# Substitutions in a minibinder against a Bacteroidales sigma factor

The target was a sigma-70 family RNA polymerase sigma factor from Bacteroidales.

Target sequence: MSASREDEIRFERLFRDNYQRLYLYALDWVEDEEQAKDIVGTLMSDLWAQRDRWHPDNEVAYMYGALRNRCISHLKKNVRYRETLEEYLEEKLRLIDEDINVHEENLARMEQIMESLSPRTRLIVEKCYLEGRKYKEVAELLDTTPGMIHKHISKALAIFRKKFLHRGGTD

Starting binder: MPLTLAELAVLFAQLAKAFAQELLDRLRDDDDDDDDDDDDGDREDNIELITIFRSLFRRAAARLADDDFDEFRDFMDDDDDE

The two are predicted to dock like this:
């Protein structure tokens, strides 16, 4: 029968907190806004339908893996994207051969930059970029103006530019 | 407060888009034919940043797909592929 109220609260929060991030990930795969929305929506509907059996150790990691496979399956079924699919698969295989240590250093660098931002700048970056909220919406949430949101984002972008264009690394 | 790998992937994609928009904005402002050398460095920097963050996005997304999915994929797909 009907889902428990605990399941409704669990899945409402899970979907609201992750929808925009999953959409952006799917969009990078399929490069089509309507298809990305459809694939993410179908994933969410399927997880809800299986909620009694779906208890992964990491819900978000599971959703990204499932979404990736659905994006790949979508590309395989769509003849118009066949040439693009081969390019994506070749790029994925090439990434497996690349130097993993350089990638891990860049992940750590991003973590350090996010930790170094002021609390207000970090919050704004998280709401705009991770939650996908528009500047006007975030301004209303934080009782400020869209111009101030833009100023914080521009400050963060300048820091990312400086840190990622650094020549020669610090050793 | 560490970011998850999923959060890092989204952040990388958003940064690539942000620097691409900056590049487009600069190209519109620099539409006259002035020959200067210093502005070319800023355009090359933005192209480099876009490349870096898209590569970081692709690698983070690939690692997410490897972590826990294969064991549960057949479970999710059994009845959908009639």
């Amino acid at each position: 029968m009907s889902a428990s109220r605990e399941d409704e609260i669990r899945f409402e929060r899970l979907f609201r907190d992750n929808y925009q991030r999953l959409y952006l990930y799917a969009l990078d795969w399929v490069e089509d806004e309507e298809q990305a929305k459809d694939i993410v929506g179908t994933l969410m509907s399927d997880l809800w339908a299986q909620r009694d059996r779906w208890h992964p150790d990491n819900e978000v990691a599971y959703m990204y893996g499932a979404l990736r496979n659905r994006c790949i399956s979508h590309l395989k079924k769509n003849v118009r994207y066949r040439e693009t699919l081969e390019e994506y698969l070749e790029e994925k295989l090439r990434l497996i051969d690349e130097d993993i240590n350089v990638h891990e250093e860049n992940l750590a660098r991003m973590e350090q930059i996010m930790e170094s931002l002021s609390p207000r700048t970090r919050l704004i970056v998280e709401k705009c970029y991770l939650e996908g909220r528009k500047y006007k919406e975030v301004a209303e949430l934080l009782d400020t103006t869209p111009g101030m949101i833009h100023k914080h984002i521009s400050k963060a972008l300048a820091i990312f530019r400086k840190k990622f264009l650094h020549r020669g690394g610090t050793d | 407060m560490p970011l998850t790998l999923a959060e890092l992937a989204v952040l990388f994609a958003q940064l690539a888009k942000a620097f691409a928009q900056e590049l487009l904005d600069r190209l519109r402002d620099d539409d006259d034919d002035d020959d200067d050398d210093d502005d070319d460095g800023d355009r090359e920097d933005n192209i480099e940043l876009i490349t870096i963050f898209r590569s970081l996005f692709r690698r983070a997304a690939a690692r997410l797909a490897d972590d826990d999915f294969d064991e549960f994929r057949d479970f999710m797909d059994d009845d959908d592929d009639e």

All structures and outcomes below were computed, and none was confirmed by experiment.

## Round 1: P2H and L15M

Binder P2, in the opening loop, grazed target E111, while L15 in helix 1 lay against target M110 and F160. Honestly, the mutant looked like a step backward in predicted binding, and the starting design stayed.

H2 made no more contact than the proline had, and M15 traded target M110 for Y129. The pose shifted, and binder M1 lost its backbone hydrogen bond to target R122. These losses may have outweighed the packing gained elsewhere.

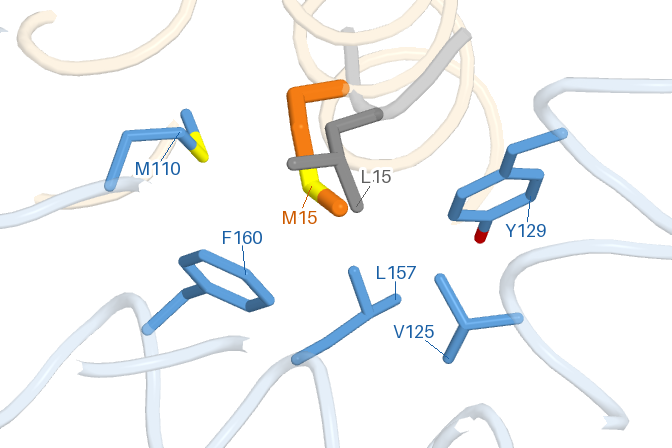
L15M near target M110, Y129 and F160, with the old side chain gray, the new one orange and target residues blue. In every panel, a dashed line is a polar contact in that particular model; only those that persist from model to model count as bonds in the text.

## Round 2: F19Y and L56M

Binder F19 in helix 1 rested on target L157 and R161, and L56 in helix 2 touched target N106. In terms of predicted binding, the pair made the binder superior to the starting design, and both substitutions were carried forward.

Y19 kept the ring's packing and added hydrogen bonds to the target backbone at L157 and R161. The longer, flexible M56 spread across target H103, N106 and L107. Either could have helped, since each extended an existing contact.

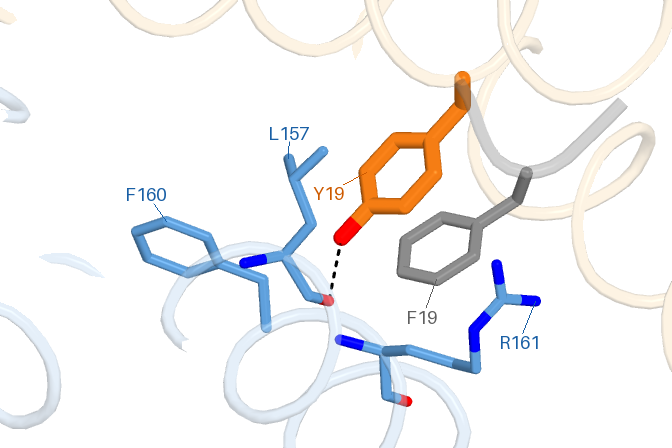
F19Y beside target L157, F160 and R161.

## Round 3: L15F and F57Q

Binder L15 sat among target M110, Y129 and F160, and F57 in helix 2 leaned on target Y25. The binder bearing both substitutions was predicted to stick far worse than the best design so far, and was dropped.

No reliable pose emerged, so new contacts could not be read. Phenylalanine may have crowded a site sized for leucine, or glutamine may have given up useful aromatic packing.

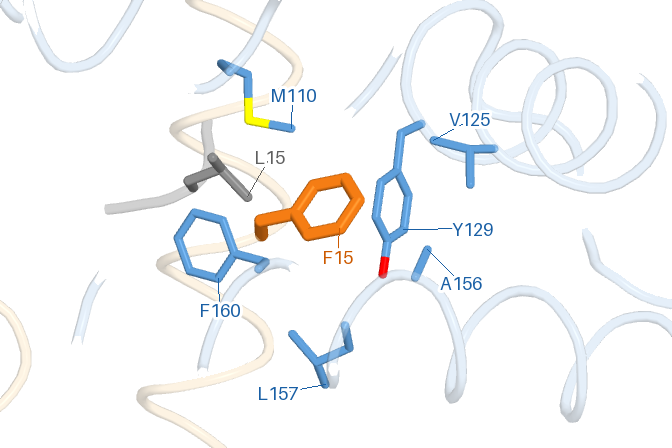
L15F among target M110, Y129 and F160.

## Round 4: L3Y and F12Y

Binder L3, in the loop, touched target M114 and hydrogen-bonded through its backbone to target E111. F12 in helix 1 covered target L107 and M110. The mutant looked like a step backward in the prediction and was not kept.

Y3 reached target L130 and hydrogen-bonded to R122 and E126, but lost the backbone bond. Y12 bonded to the backbone of target N106. Meanwhile, binder L11 and F53 came away from target M114 and M110, respectively, so the new polar contacts may have come at the expense of hydrophobic fit.

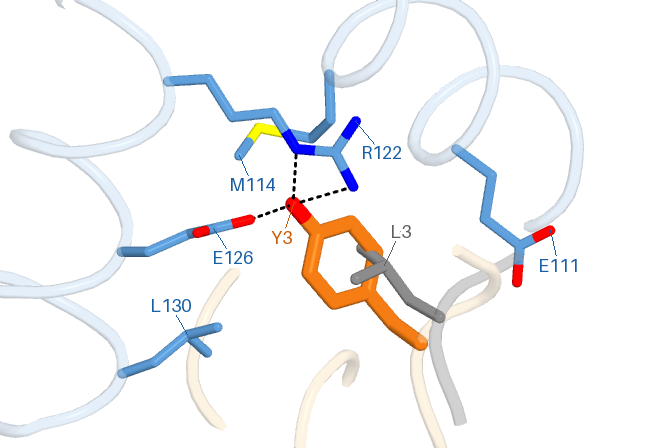
L3Y near target E111, M114, R122, E126 and L130.

## Round 5: F12Y and R59Q

Binder F12 lay on target L107 and M110. R59 in helix 2 touched target I96 and H103 and hydrogen-bonded to the target backbone at L95 and I96. For binding the target, the pair was computed to be far inferior to the best design so far, and was discarded.

Y12 kept its packing, Q59 retained only target H103, and binder L8 left target M110. Losing arginine's backbone bonds was a plausible cost, though a hydroxyl at the hydrophobic position 12 may also have hurt.

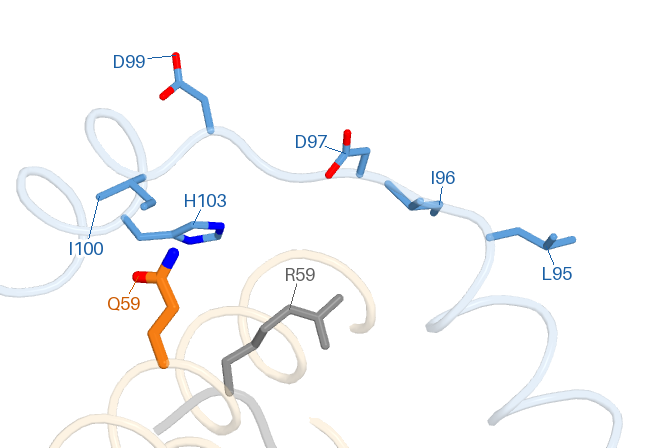
R59Q near target L95, I96 and H103.

## Round 6: L3Y and L8K

Binder L3 contacted target E111 and M114, and L8 in helix 1 touched target M110. The binder bearing this pair was expected to stick better than the best design so far, and both substitutions were carried forward.

This time Y3 kept the backbone bond to target E111 while bonding to R122 and E126 and lying against M114 and L130. K8 formed a salt bridge with target E111 and touched L107. Binder L5 also met target L107, and binder R63 bonded to target H103. Lysine plausibly suited this border between hydrophobic and acidic surface, although neither substitution was tested alone.

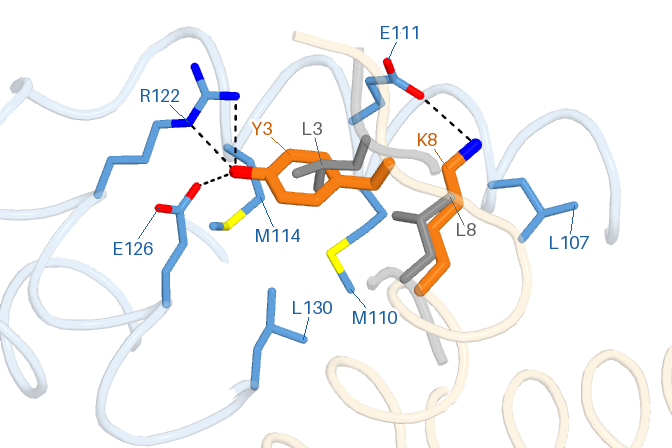
L3Y and L8K with target L107, E111, R122 and E126.

## Round 7: A60Q and F69Y

In helix 2, binder A60 skimmed target H103, and F69 rested on target N69. Honestly, the modelled mutant looked like a step backward, and it was set aside.

The pose shifted, with Q60 on target L107 and Y69 on the target's Y19 and Q20. Binder L5 and K8 both lost target L107, and binder R63 lost its bond to target H103. The new contacts seemed to displace more useful ones.

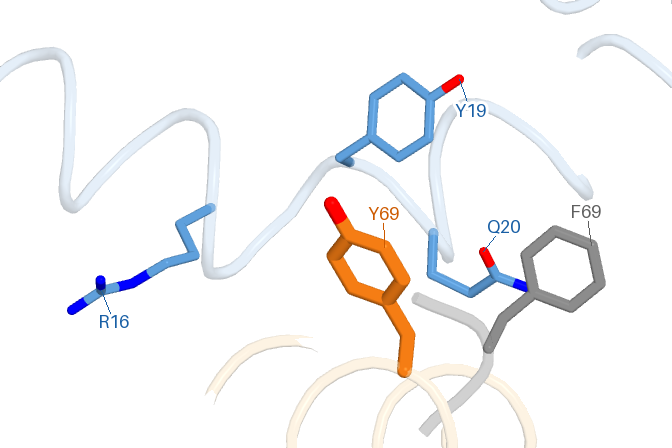
F69Y near target R16, Y19 and Q20.

## Round 8: F53E and F72E

In helix 2, binder F53 met target F164, and F72 met target Y62. In predicted binding, the two glutamates left the binder far inferior to the best design so far, and neither was kept.

The variant could not be placed with confidence. Replacing rings with charges probably removed aromatic packing and made burial costly, but the two sites could not be judged separately.

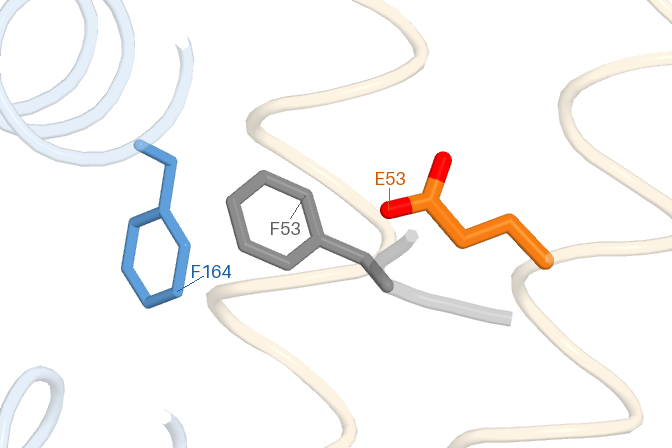
F53E overlaid on the earlier pose, beside target F164.

## Round 9: L49A and D66P

In helix 2, binder L49 lay against target R161 and L165, and D66 formed a salt bridge with target R68. The resulting binder was predicted to hold on far worse than the best design so far, and was dropped.

Its placement was uncertain. Alanine would leave much of leucine's space empty, while proline would remove the salt bridge and could distort the helix.

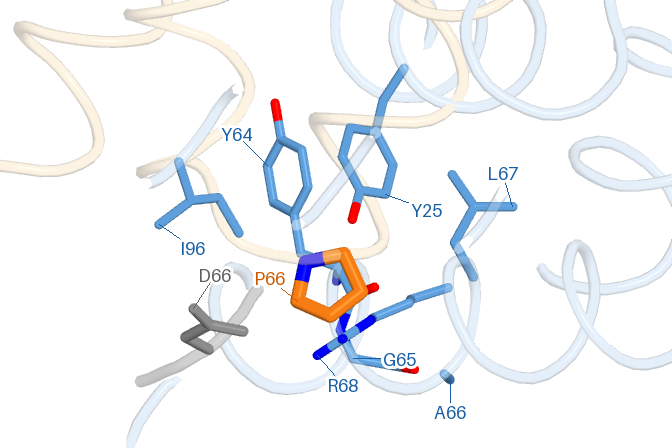
D66P overlaid on the earlier pose, near target Y64, G65 and R68.

## Round 10: I52F and L64W

In helix 2, binder I52 only brushed target N106 and F164, and L64 had no consistent target partner. The mutant looked like a large step backward in the prediction and was discarded.

There was no dependable pose to explain the result. The bulkier rings might have clashed with the target or disturbed the binder's own packing.

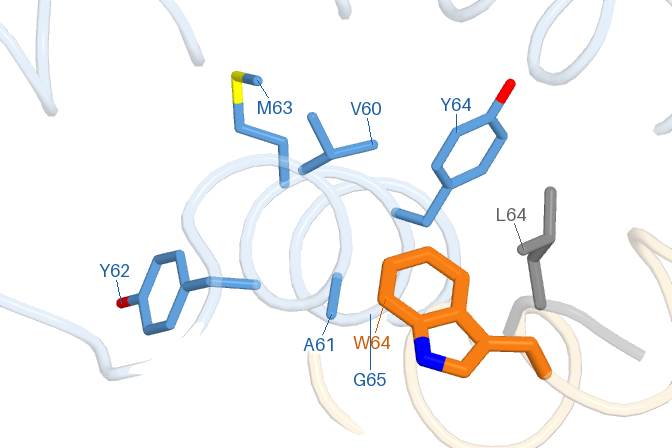
L64W overlaid on the earlier pose, near target A61, Y62 and Y64.

## Round 11: L49M and R63K

Binder L49 touched target R161 and L165. R63, farther along helix 2, hydrogen-bonded to target H103 and formed a salt bridge with E104. In terms of modelled binding, the pair was inferior to the best design so far and was not kept.

M49 added target F160 and F164, but K63 held no lasting contact. The pose shifted, and binder L11 and Q14 lost their packing and backbone hydrogen bond, respectively, with target Y129. Positive charge alone may not have replaced arginine's reach and hydrogen bonding.

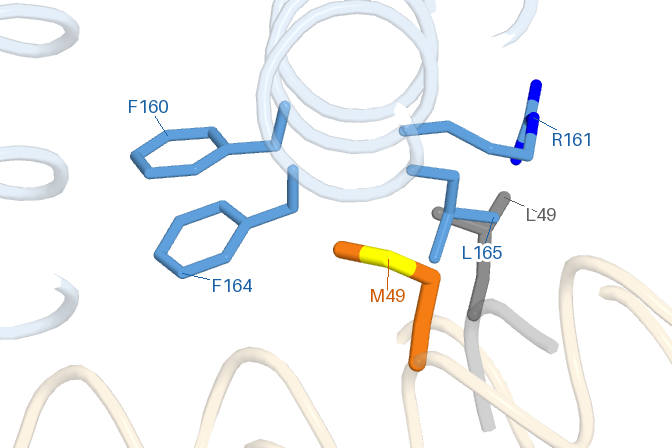
L49M among target F160, R161, F164 and L165.

## Round 12: F12Q and L49F

Binder F12 covered target L107 and M110, and L49 rested on target R161 and L165. The binder bearing both changes was computed to stick far worse than the best design so far, and was dropped.

No trustworthy pose was found. Glutamine probably covered the hydrophobic patch poorly, and a rigid ring may not have fitted at position 49.

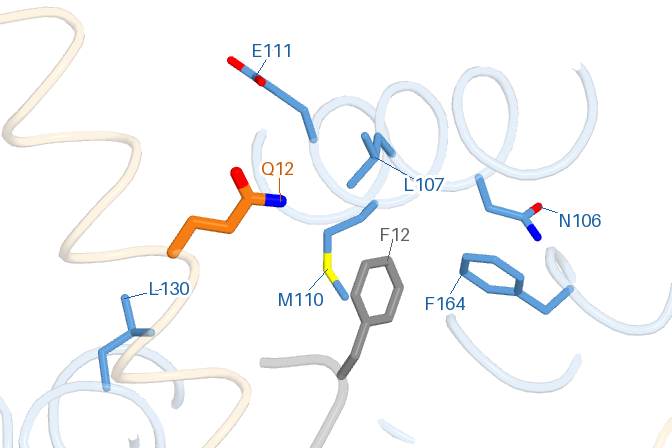
F12Q overlaid on the earlier pose, near target N106, L107 and M110.

## Round 13: S55L and A61I

In helix 2, binder S55 had no regular target contact, and A61 touched target Y25. Honestly, the prediction looked like a wash, and the best design so far stayed.

L55 reached target L95, and I61 added target Y64 as the pose shifted. The contacts did not explain why the extra packing brought no gain.

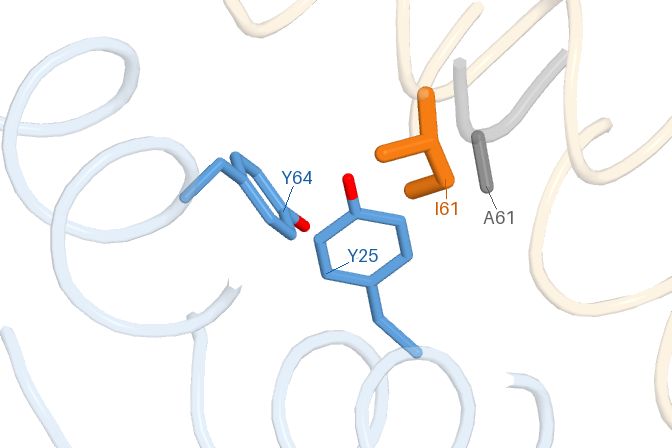
A61I beside target Y25 and Y64.

## Round 14: R58Q and D68F

In helix 2, binder R58 formed a salt bridge with target D28 while sitting near the like-charged target K92. Binder D68 touched target A61. The pair made predicted binding inferior to that of the best design so far, and was set aside.

Neither new residue held a stable contact. The pose shifted, and binder Q14 and R63 lost their hydrogen bonds to the target. The salt bridge may have been worth more than relief from the nearby repulsion.

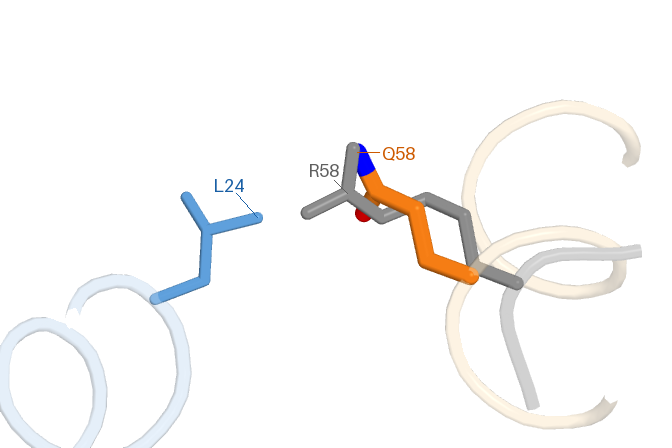
R58Q near target L24.

## Round 15: L11K and L15M

In helix 1, binder L11 nestled among target M110, M114, Y129 and L130, and L15 touched target F160. This binder was expected to stick far worse than the best design so far, and was discarded.

Its pose was unresolved. A charge in that hydrophobic pocket was a likely cost, although L15M had also been part of the setback in round 1.

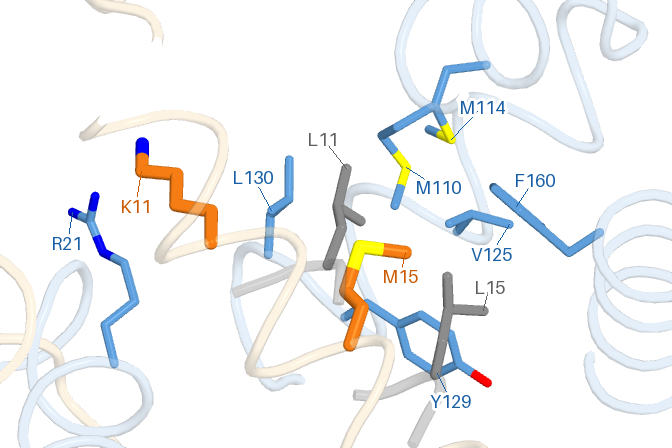
L11K and L15M overlaid on the earlier pose, among target M110, M114, Y129, L130 and F160.

## Round 16: N46S and R59Y

Binder N46 in helix 2 hydrogen-bonded to target R161. R59 touched target H103 and bonded to the target backbone at L95, I96 and E98. The mutant looked like a wash in predicted binding and was not adopted.

S46 only grazed target R161. Y59 lay against target I100, H103 and L107 and hydrogen-bonded to E104, while binder S55 replaced R63 in bonding to target H103. Unlike glutamine in round 5, tyrosine found new partners, which may have offset the losses.

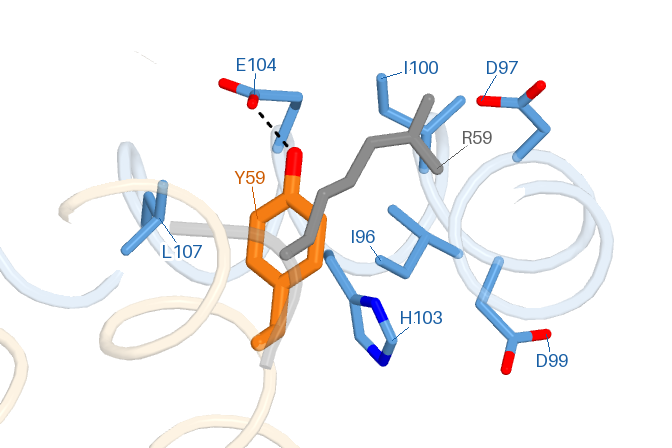
R59Y near target I100, H103, E104 and L107.

## Round 17: L5H and F69Y

Binder L5 in helix 1 touched target L107, and F69 lay on target N69. In terms of computed binding, the pair was far inferior to the best design so far, and was dropped.

H5 had no steady partner, and Y69 moved to target G65. Binder K8 traded target L107 for M110, Y3 lost packing with target E126, and R63 lost its bond to target H103. Uncovering target L107 may have mattered, but F69Y was also present in round 7 and could have contributed.

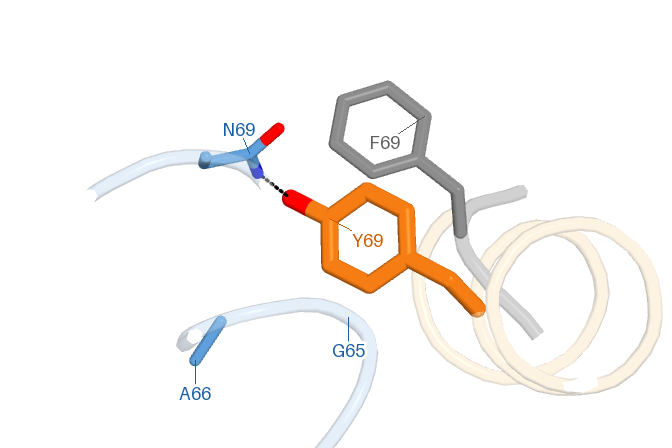
F69Y near target G65, A66 and N69.

## The final design

The best design overall came from round 6 and carried L3Y, L8K, F19Y and L56M. It was predicted to bind far better than the starting design, with moderate confidence in the modelled interface.

Final binder: MPYTLAEKAVLFAQLAKAYAQELLDRLRDDDDDDDDDDDDGDREDNIELITIFRSMFRRAAARLADDDFDEFRDFMDDDDDE

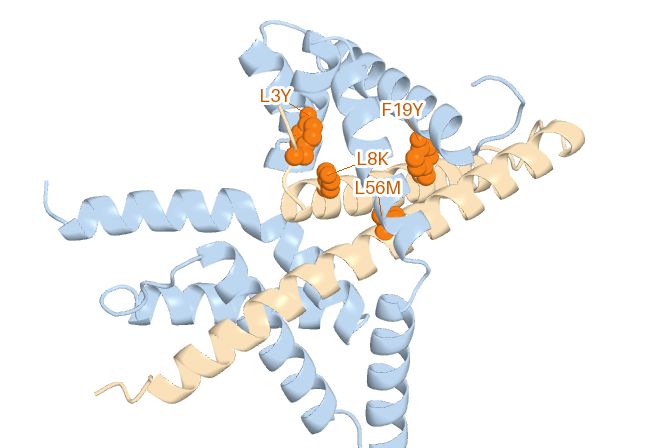
The final complex, with the target pale blue, the binder pale orange and the side chains changed from the start as orange spheres.

## What this target wants from a binder

The predictions favored a hydrophobic core, with binder L11, F12 and L15 against target L107, M110, M114, Y129, L130 and F160. Along helix 2, they favored leucine at 49 against target R161 and L165, and aromatic rings at 53, 57 and 72 against target F164, Y25 and Y62, respectively.

Around that core, they favored side chains that both packed and made polar bonds: tyrosine at 3 for target R122 and E126, lysine at 8 for target E111, and tyrosine at 19 for the target backbone at L157 and R161. Flexible methionine at 56 suited target H103, N106 and L107. Arginines at 58 and 63 matched target D28 and E104, while position 59 appeared to accept arginine or tyrosine.

The predictions disfavored variants that put charged or polar groups in the core, replaced leucine at 15 or 49, added bulky rings at 52 and 64, placed proline in helix 2, or carried tyrosine at 12 or 69. Extra contacts often failed to help when existing ones were lost. Because every round paired two substitutions, these preferences for single positions remained inferences.